Scientist: The target is a DUF6514 family protein from Oscillospiraceae.

Target sequence: MRKRFIARASCCGRLVRYYLLVNAASGGSRMYGILIEGGGSQEKIPAITPSRRRIQSLLEQLVQGCVTPVTVRDVVEDWLLM

Starting binder: SIEEKREEFRRLIAEQIALSRELGDKSLLKQAFFYARLEHSKHIEPHIAVIKETIAYLKEKIKEAAQ

Predicted starting complex, target first:
């Protein structure tokens, strides 16, 4: 699993960092996830989509929303249902 | 009720937009538009909590700027 820094955002005076996670699934397909760090906490969602385009769009939206580790799972679940 | 939560969410989003514009905080203005898209979320209560925290922060910053 590889971790790649994507962006940072300031959220109410606190720094949040956003990372892409690249995983090889046992079935030979590549899966993308995210890691968000901020406020002394982190949240990792390792396998969201096999689509590079979709994970890039998700990361851009997470940055725009200044989404934090506390709620990122809720946001990703909402995004998947869109 | 879920409709009462959605009404509260809409009101809070409008408040964050107004406060962000008053302070000139473009980042929190963008956040408000991002969260506005989640009005029909099954997770609306966590989103409401984020917006309330952000409004409290904005009110404090506006108060500091007025001094």
């Amino acid at each position: 699993m590889r971790k790649r820094f994507i962006a940072r955002a300031s959220c109410c005076g606190r720094l949040v960092r956003y990372y892409l996670l690249v995983n090889a699934a046992s079935g030979g397909s590549r899966m993308y996830g995210i890691l968000i760090e901020g406020g002394g906490s982190q949240e990792k969602i390792p396998a969201i989509t096999p689509s590079r385009r979709r994970i890039q769009s998700l990361l851009e939206q997470l940055v725009q929303g200044c989404v934090t580790p506390v709620t990122v799972r809720d946001v990703v679940e909402d995004w998947l249902l869109m | 009720s879920i409709e009462e939560k959605r009404e509260e969410f809409r009101r809070l989003i409008a408040e964050q937009i107004a406060l962000s514009r008053e302070l000139g905080d473009k980042s929190l203005l963008k956040q408000a538009f991002f969260y506005a898209r989640l009005e029909h979320s099954k997770h609306i209560e966590p989103h409401i909590a984020v917006i309330k925290e952000t409004i409290a922060y904005l009110k404090e910053k506006i108060k500091e700027a007025a001094q």

Everything said here about binding comes from computed structures and outcomes, not from measurement.

The first mutant is K30F, on the binder's second helix, where Lys30 only grazes the target's Gln64. What happens?

Colleague: It ranks about level with the parent sequence and is not kept. Phe30 lies against target Gln61, Gln64 and Gly65, but the binder shifts and loses hydrogen bonds to target Gln61 and Asp78. Gains and losses probably cancel.

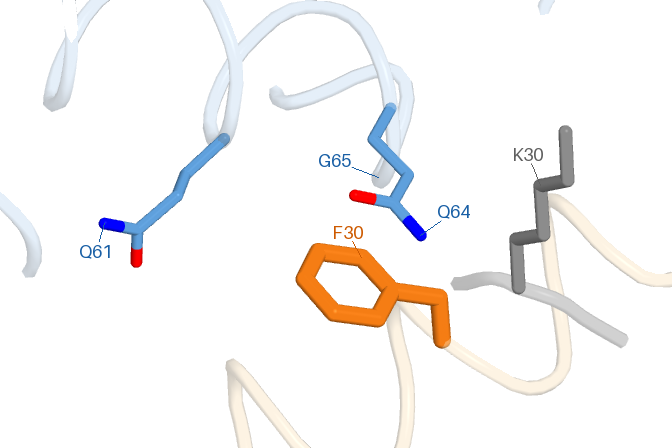
K30F beside Gln61, Gln64 and Gly65, with the old side chain gray, the new one orange and target residues blue. Each close-up shows one of several predicted models, with close polar atoms joined by dashes; the text goes by what most predictions agree on, which may be fewer bonds.

Scientist: What about K30S, replacing the same lysine near target Gln64 with something small?

Colleague: That scores above the parent sequence and takes its place. Ser30 also just brushes Gln64, while binder Phe34 gains contact with that glutamine. Removing a long, flexible side chain may let the helix settle, though the contacts explain little.

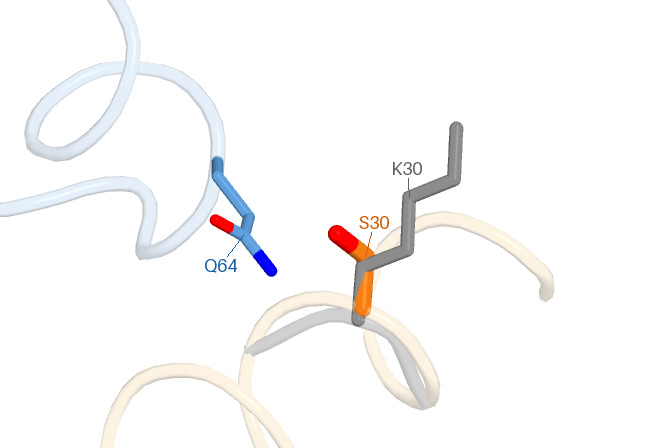
K30S with the target's Gln64.

Scientist: In the binder's third helix, Tyr57 rests against target Cys12. How does Y57K fare?

Colleague: It ranks far lower, and the binder has no reliable placement. The broad ring probably covers the cysteine's loop in a way that a slender, charged lysine cannot.

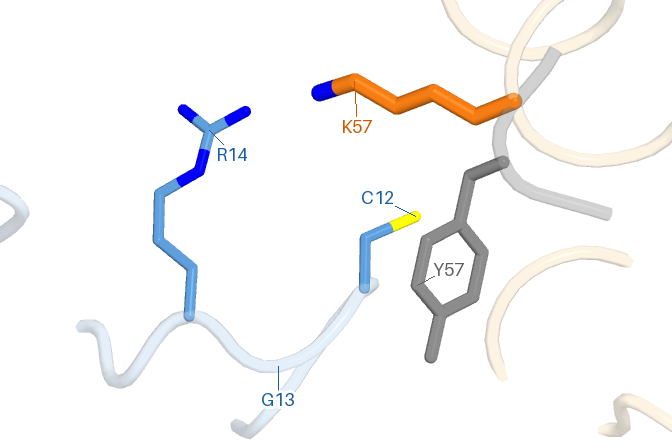
Y57K with the target's Cys12, Gly13 and Arg14.

Scientist: His43, in a binder loop, touches target Asp74 and Glu77 and hydrogen-bonds to the latter. What does H43F do?

Colleague: The modelled interface deteriorates sharply. Phe43 touches both acids but cannot make the hydrogen bond. This acidic patch seems to need a polar partner, and a ring alone will not serve.

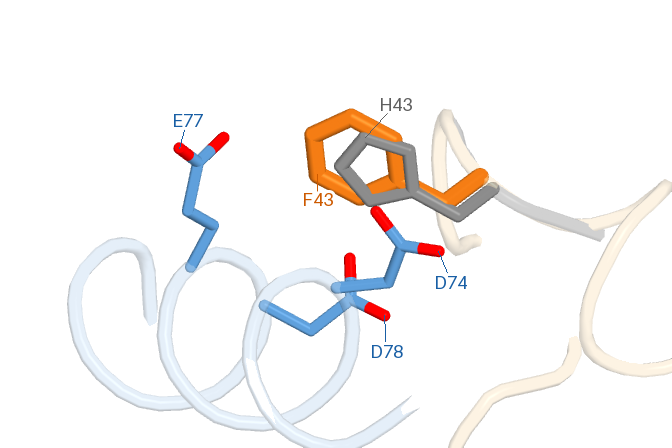
H43F with the target's Asp74, Glu77 and Asp78.

Scientist: Binder Leu28, in the second helix, sits against target Cys11 and Cys12. And L28N?

Colleague: It scores below the parent sequence. Asn28 makes only glancing contact with Cys12, which suggests that a polar amide is a poor substitute for hydrophobic cover over these cysteines.

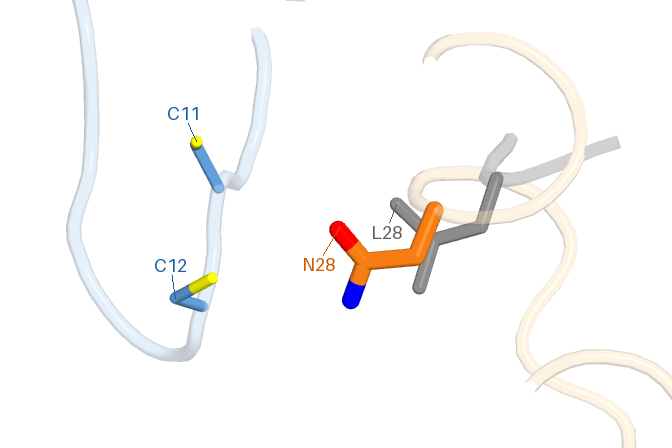
L28N with the target's Cys11 and Cys12.

Scientist: Ser41, in the binder loop, hydrogen-bonds to target Asp78. What comes of S41K?

Colleague: The ranking hardly moves, so serine stays. Lys41 touches target Asp74 and forms a salt bridge with Glu77, but the binder shifts, giving up the serine's bond and the one from its Arg37 to target Gln61. The new charge pair appears only to offset the losses.

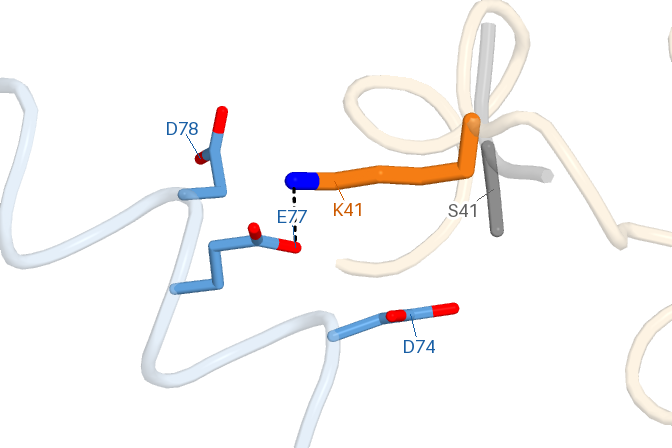
S41K with the target's Asp74, Glu77 and Asp78, the old binder laid onto the new pose.

Scientist: Leu38, on the binder's second helix, lightly touches target Val75, Asp78 and Met82. How about L38W?

Colleague: That is predicted to weaken binding greatly, even though Trp38 makes fuller contact with Asp78 and Met82. The contacts give no clear cause; perhaps such a large ring is awkward beside the aspartate.

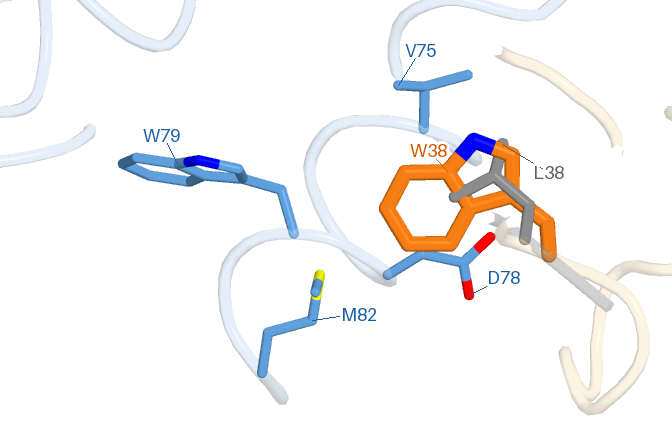
L38W with the target's Val75, Asp78, Trp79 and Met82.

Scientist: On the same helix, Tyr35 skims target Gly65, Val67, Thr71 and Val75. What does Y35M give?

Colleague: A mutant that ranks worse. Met35 leans on Thr71, but the binder moves and its Gln31 lets go of target Gly65. That rearrangement may cost more than the new contacts return.

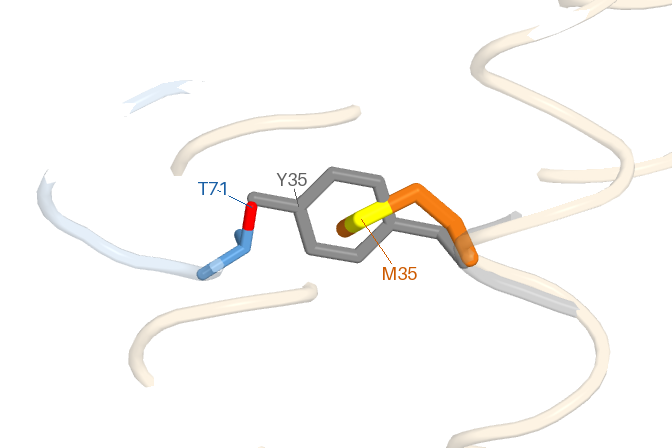
Y35M with the target's Thr71, the old binder laid onto the new pose.

Scientist: Back to binder Leu28 and its contact with target Cys11 and Cys12. What about L28A?

Colleague: It scores far below the parent sequence, and the prediction settles on no dependable arrangement. Alanine is nonpolar but presumably too short to reach. Together with asparagine, it suggests that this position needs hydrophobic bulk.

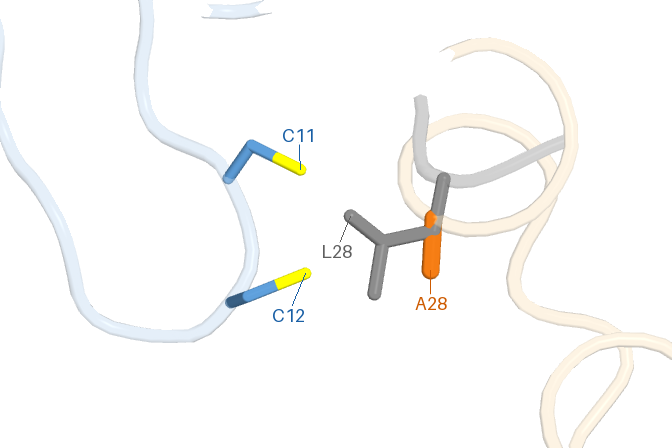
L28A with the target's Cys11 and Cys12.

Scientist: His47, in the binder's third helix, touches target Asp74 and hydrogen-bonds to Asp78. How does H47Y do?

Colleague: The modelled interface improves greatly, and this becomes the parent sequence, with Ser30 retained. Tyr47 lies along target Thr71, Asp74 and Val75, and hydrogen-bonds to Asp78 and to the backbone of Asp74 and Val75. Binder Tyr35 also gains a bond to Thr71. The longer side chain probably suits this target helix by offering both a flat face for packing and a hydroxyl for its polar groups.

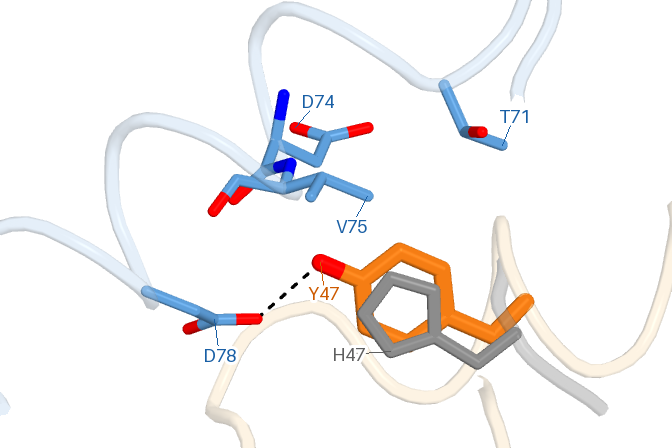
H47Y with the target's Thr71, Asp74, Val75 and Asp78.

Scientist: With binder Tyr35 now hydrogen-bonded to target Thr71, what is the effect of Y35T?

Colleague: It ranks far worse, with no trustworthy model of the complex. Threonine keeps a hydroxyl, but it is short and branches close to the backbone, so it may both leave a gap and unsettle the helix.

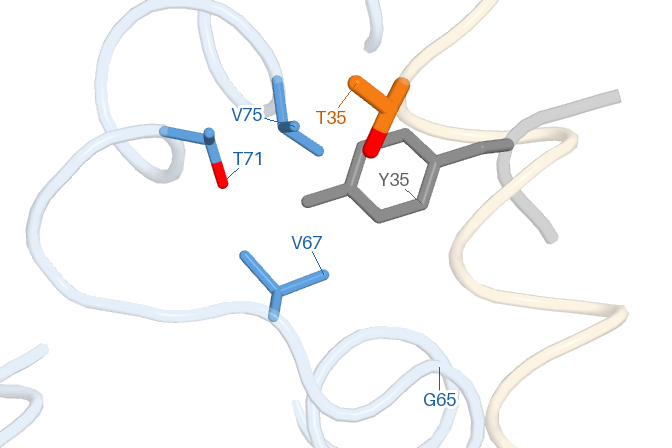
Y35T with the target's Gly65, Val67, Thr71 and Val75.

Scientist: Phe34, in the binder's second helix, nestles among target Gln61, Gly65, Val67 and Val75. And F34K?

Colleague: Binding is predicted to weaken severely, and the binder's position becomes uncertain. The valines and glycine offer a largely nonpolar seat, where lysine would likely bury a charge without a partner.

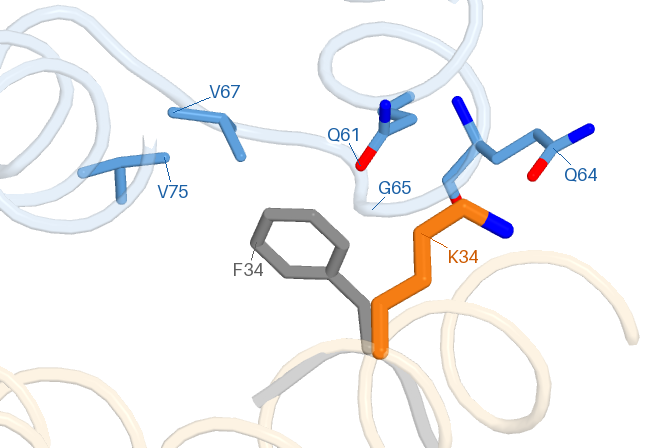
F34K with the target's Gln61, Gln64, Gly65, Val67 and Val75, the mutant laid onto the earlier design's pose.

Scientist: Binder Tyr47 spans target Thr71, Asp74, Val75 and Asp78. What happens with Y47Q?

Colleague: The mutant ranks much lower and yields no convincing docked structure. Glutamine can form hydrogen bonds, but it lacks the rigid ring that both histidine and tyrosine provide, so polarity alone seems insufficient.

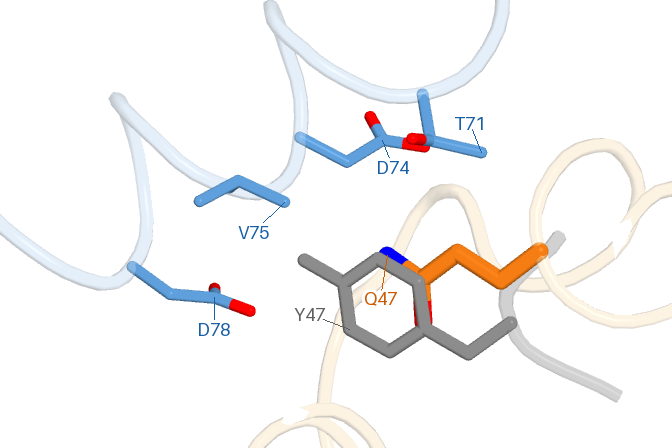
Y47Q with the target's Thr71, Asp74, Val75 and Asp78.

Scientist: Gln31, on the binder's second helix, touches target Gly65 and Cys66 and hydrogen-bonds to the Cys66 backbone. What about Q31L?

Colleague: It scores well below the parent sequence, a large drop. Leu31 keeps only the Gly65 contact, and binder Ser30 loses the bond it makes in the parent sequence to the backbone of target Gln64. Exposed backbone at the end of this target helix probably needs polar partners.

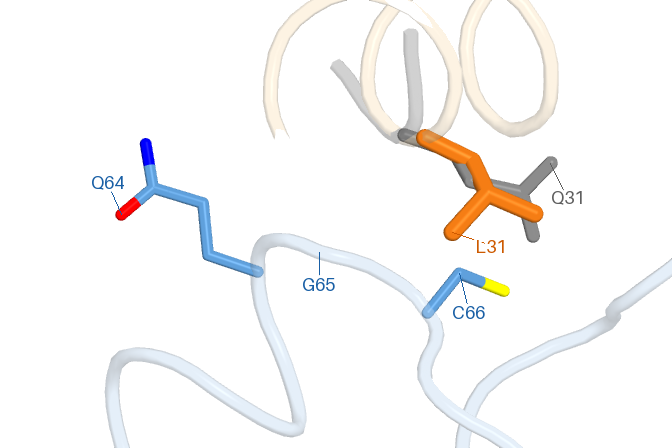
Q31L with the target's Gln64, Gly65 and Cys66.

Scientist: Returning to binder Tyr35 and its bond to target Thr71, how does Y35L compare?

Colleague: It ranks about the same, and tyrosine stays. Leu35 has no lasting contact with the target, while binder Pro46 gains one with target Asp74. The Thr71 bond therefore looks dispensable. Leucine may support the helix better than threonine, although that would not explain methionine's decline in the earlier parent sequence.

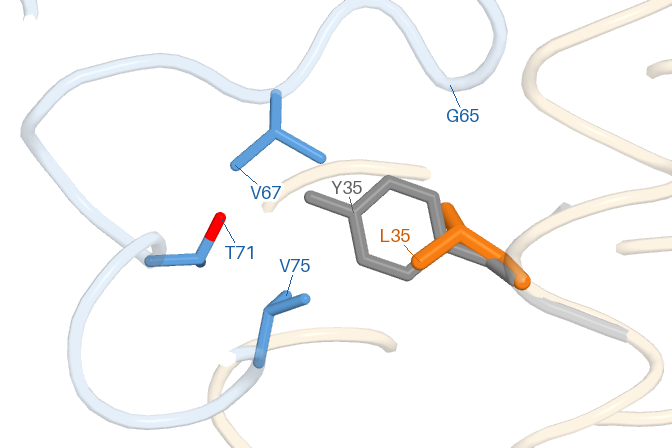
Y35L with the target's Gly65, Val67, Thr71 and Val75.

Scientist: In the current parent sequence, binder Leu28 rests on target Cys12. What does L28Y do?

Colleague: The modelled interface is about as good as before, so leucine remains. Tyr28 covers Cys12 and hydrogen-bonds to its backbone, but binder Tyr35 loses its bond to target Thr71, among other small exchanges. This fits the idea that a large side chain with a nonpolar face is what matters here.

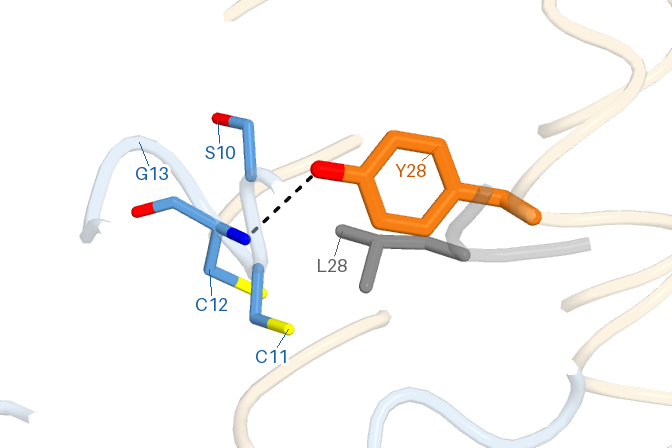
L28Y with the target's Ser10, Cys11, Cys12 and Gly13.

Scientist: And S41N, at the binder serine that hydrogen-bonds to target Asp78?

Colleague: That ranks far worse. Asn41 touches Asp78 without bonding to it, and binder His43 loses its hydrogen bonds to target Asp74 and Glu77. The amide apparently disturbs how the loop meets these acids.

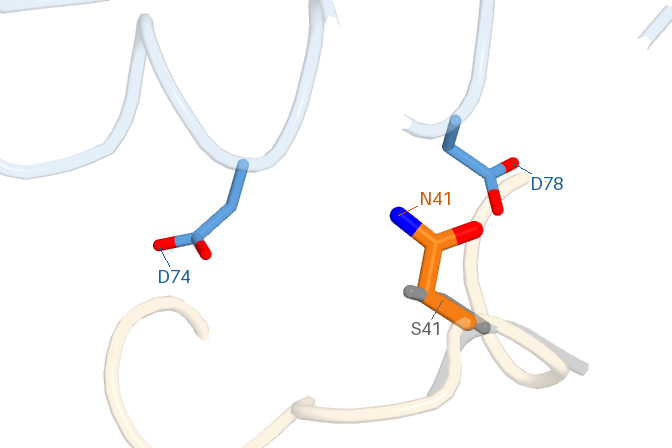
S41N with the target's Asp74 and Asp78.

Scientist: What if that serine, with its bond to target Asp78, changes by S41H?

Colleague: A large weakening of binding is predicted, and no binding mode can be assigned with confidence. Size alone cannot be the reason, since lysine is tolerated in the earlier parent sequence. Lysine may compensate by reaching target Glu77 with a full charge, which asparagine and a mostly neutral histidine cannot do.

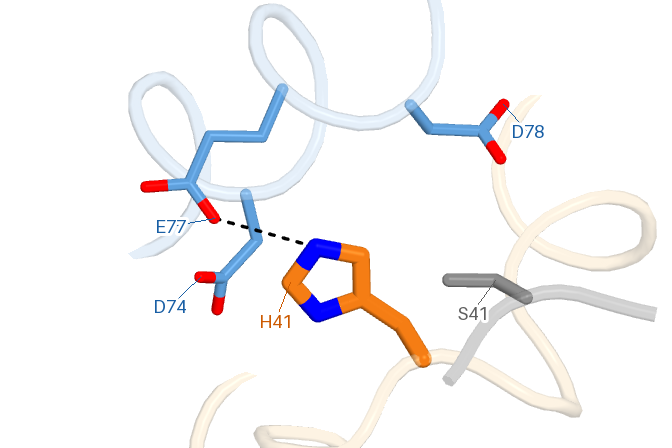
S41H with the target's Asp74, Glu77 and Asp78.

Scientist: What does Y47A do, given binder Tyr47's packing and hydrogen bonds along target Thr71, Asp74, Val75 and Asp78?

Colleague: The modelled interface deteriorates badly. Ala47 scarcely reaches Thr71, the tyrosine's bonds vanish, and binder Ser41 loses its bond to Asp78. Binder Tyr35 moves against Thr71 and Val75, but apparently cannot replace the missing ring.

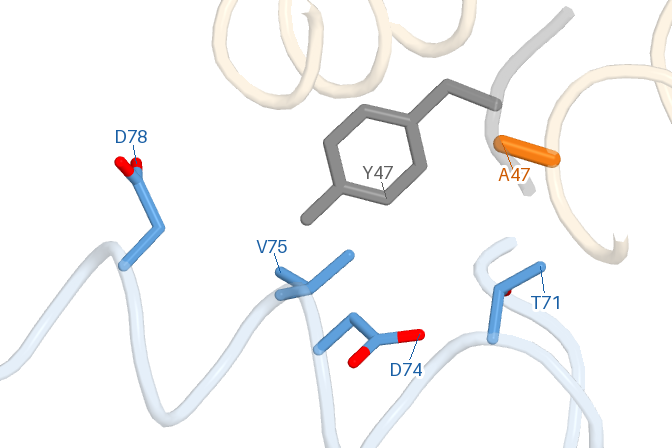
Y47A with the target's Thr71, Asp74, Val75 and Asp78.

Scientist: Which design comes out best overall?

Colleague: The one carrying K30S+H47Y. It ranks far higher than the starting binder, with the larger step coming from H47Y, and its interface is predicted with confidence.

Final sequence: SIEEKREEFRRLIAEQIALSRELGDKSLLSQAFFYARLEHSKHIEPYIAVIKETIAYLKEKIKEAAQ

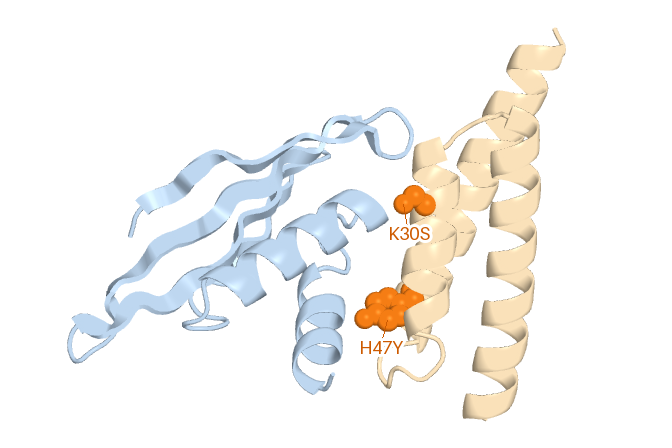
The whole final complex, with the target pale blue, the binder pale orange and the side chains that differ from the start as orange spheres.

Scientist: So what does this target want from a binder?

Colleague: Along the target helix bearing Asp74, Val75, Glu77 and Asp78, the predictions favor tyrosine at binder position 47, combining an aromatic face with hydrogen bonding. Beside it, they favor Ser41 and His43 as polar partners for the acids.

Around target Gln61 to Val67, they favor binder Phe34 in the nonpolar seat, Gln31 bonding to exposed backbone, and a small serine at position 30. Over target Cys12, they favor substantial cover from binder Tyr57 and from leucine or tyrosine at position 28. Binder position 35 accepts tyrosine or leucine, but fares worse with methionine and far worse with threonine.

They argue against lysine at binder positions 34 and 57, shrinking 28 or 47, purely nonpolar replacements at 31 and 43, asparagine or histidine at 41, and tryptophan at 38. New contacts alone do not ensure a predicted gain, especially when the binder shifts and gives up those it already has.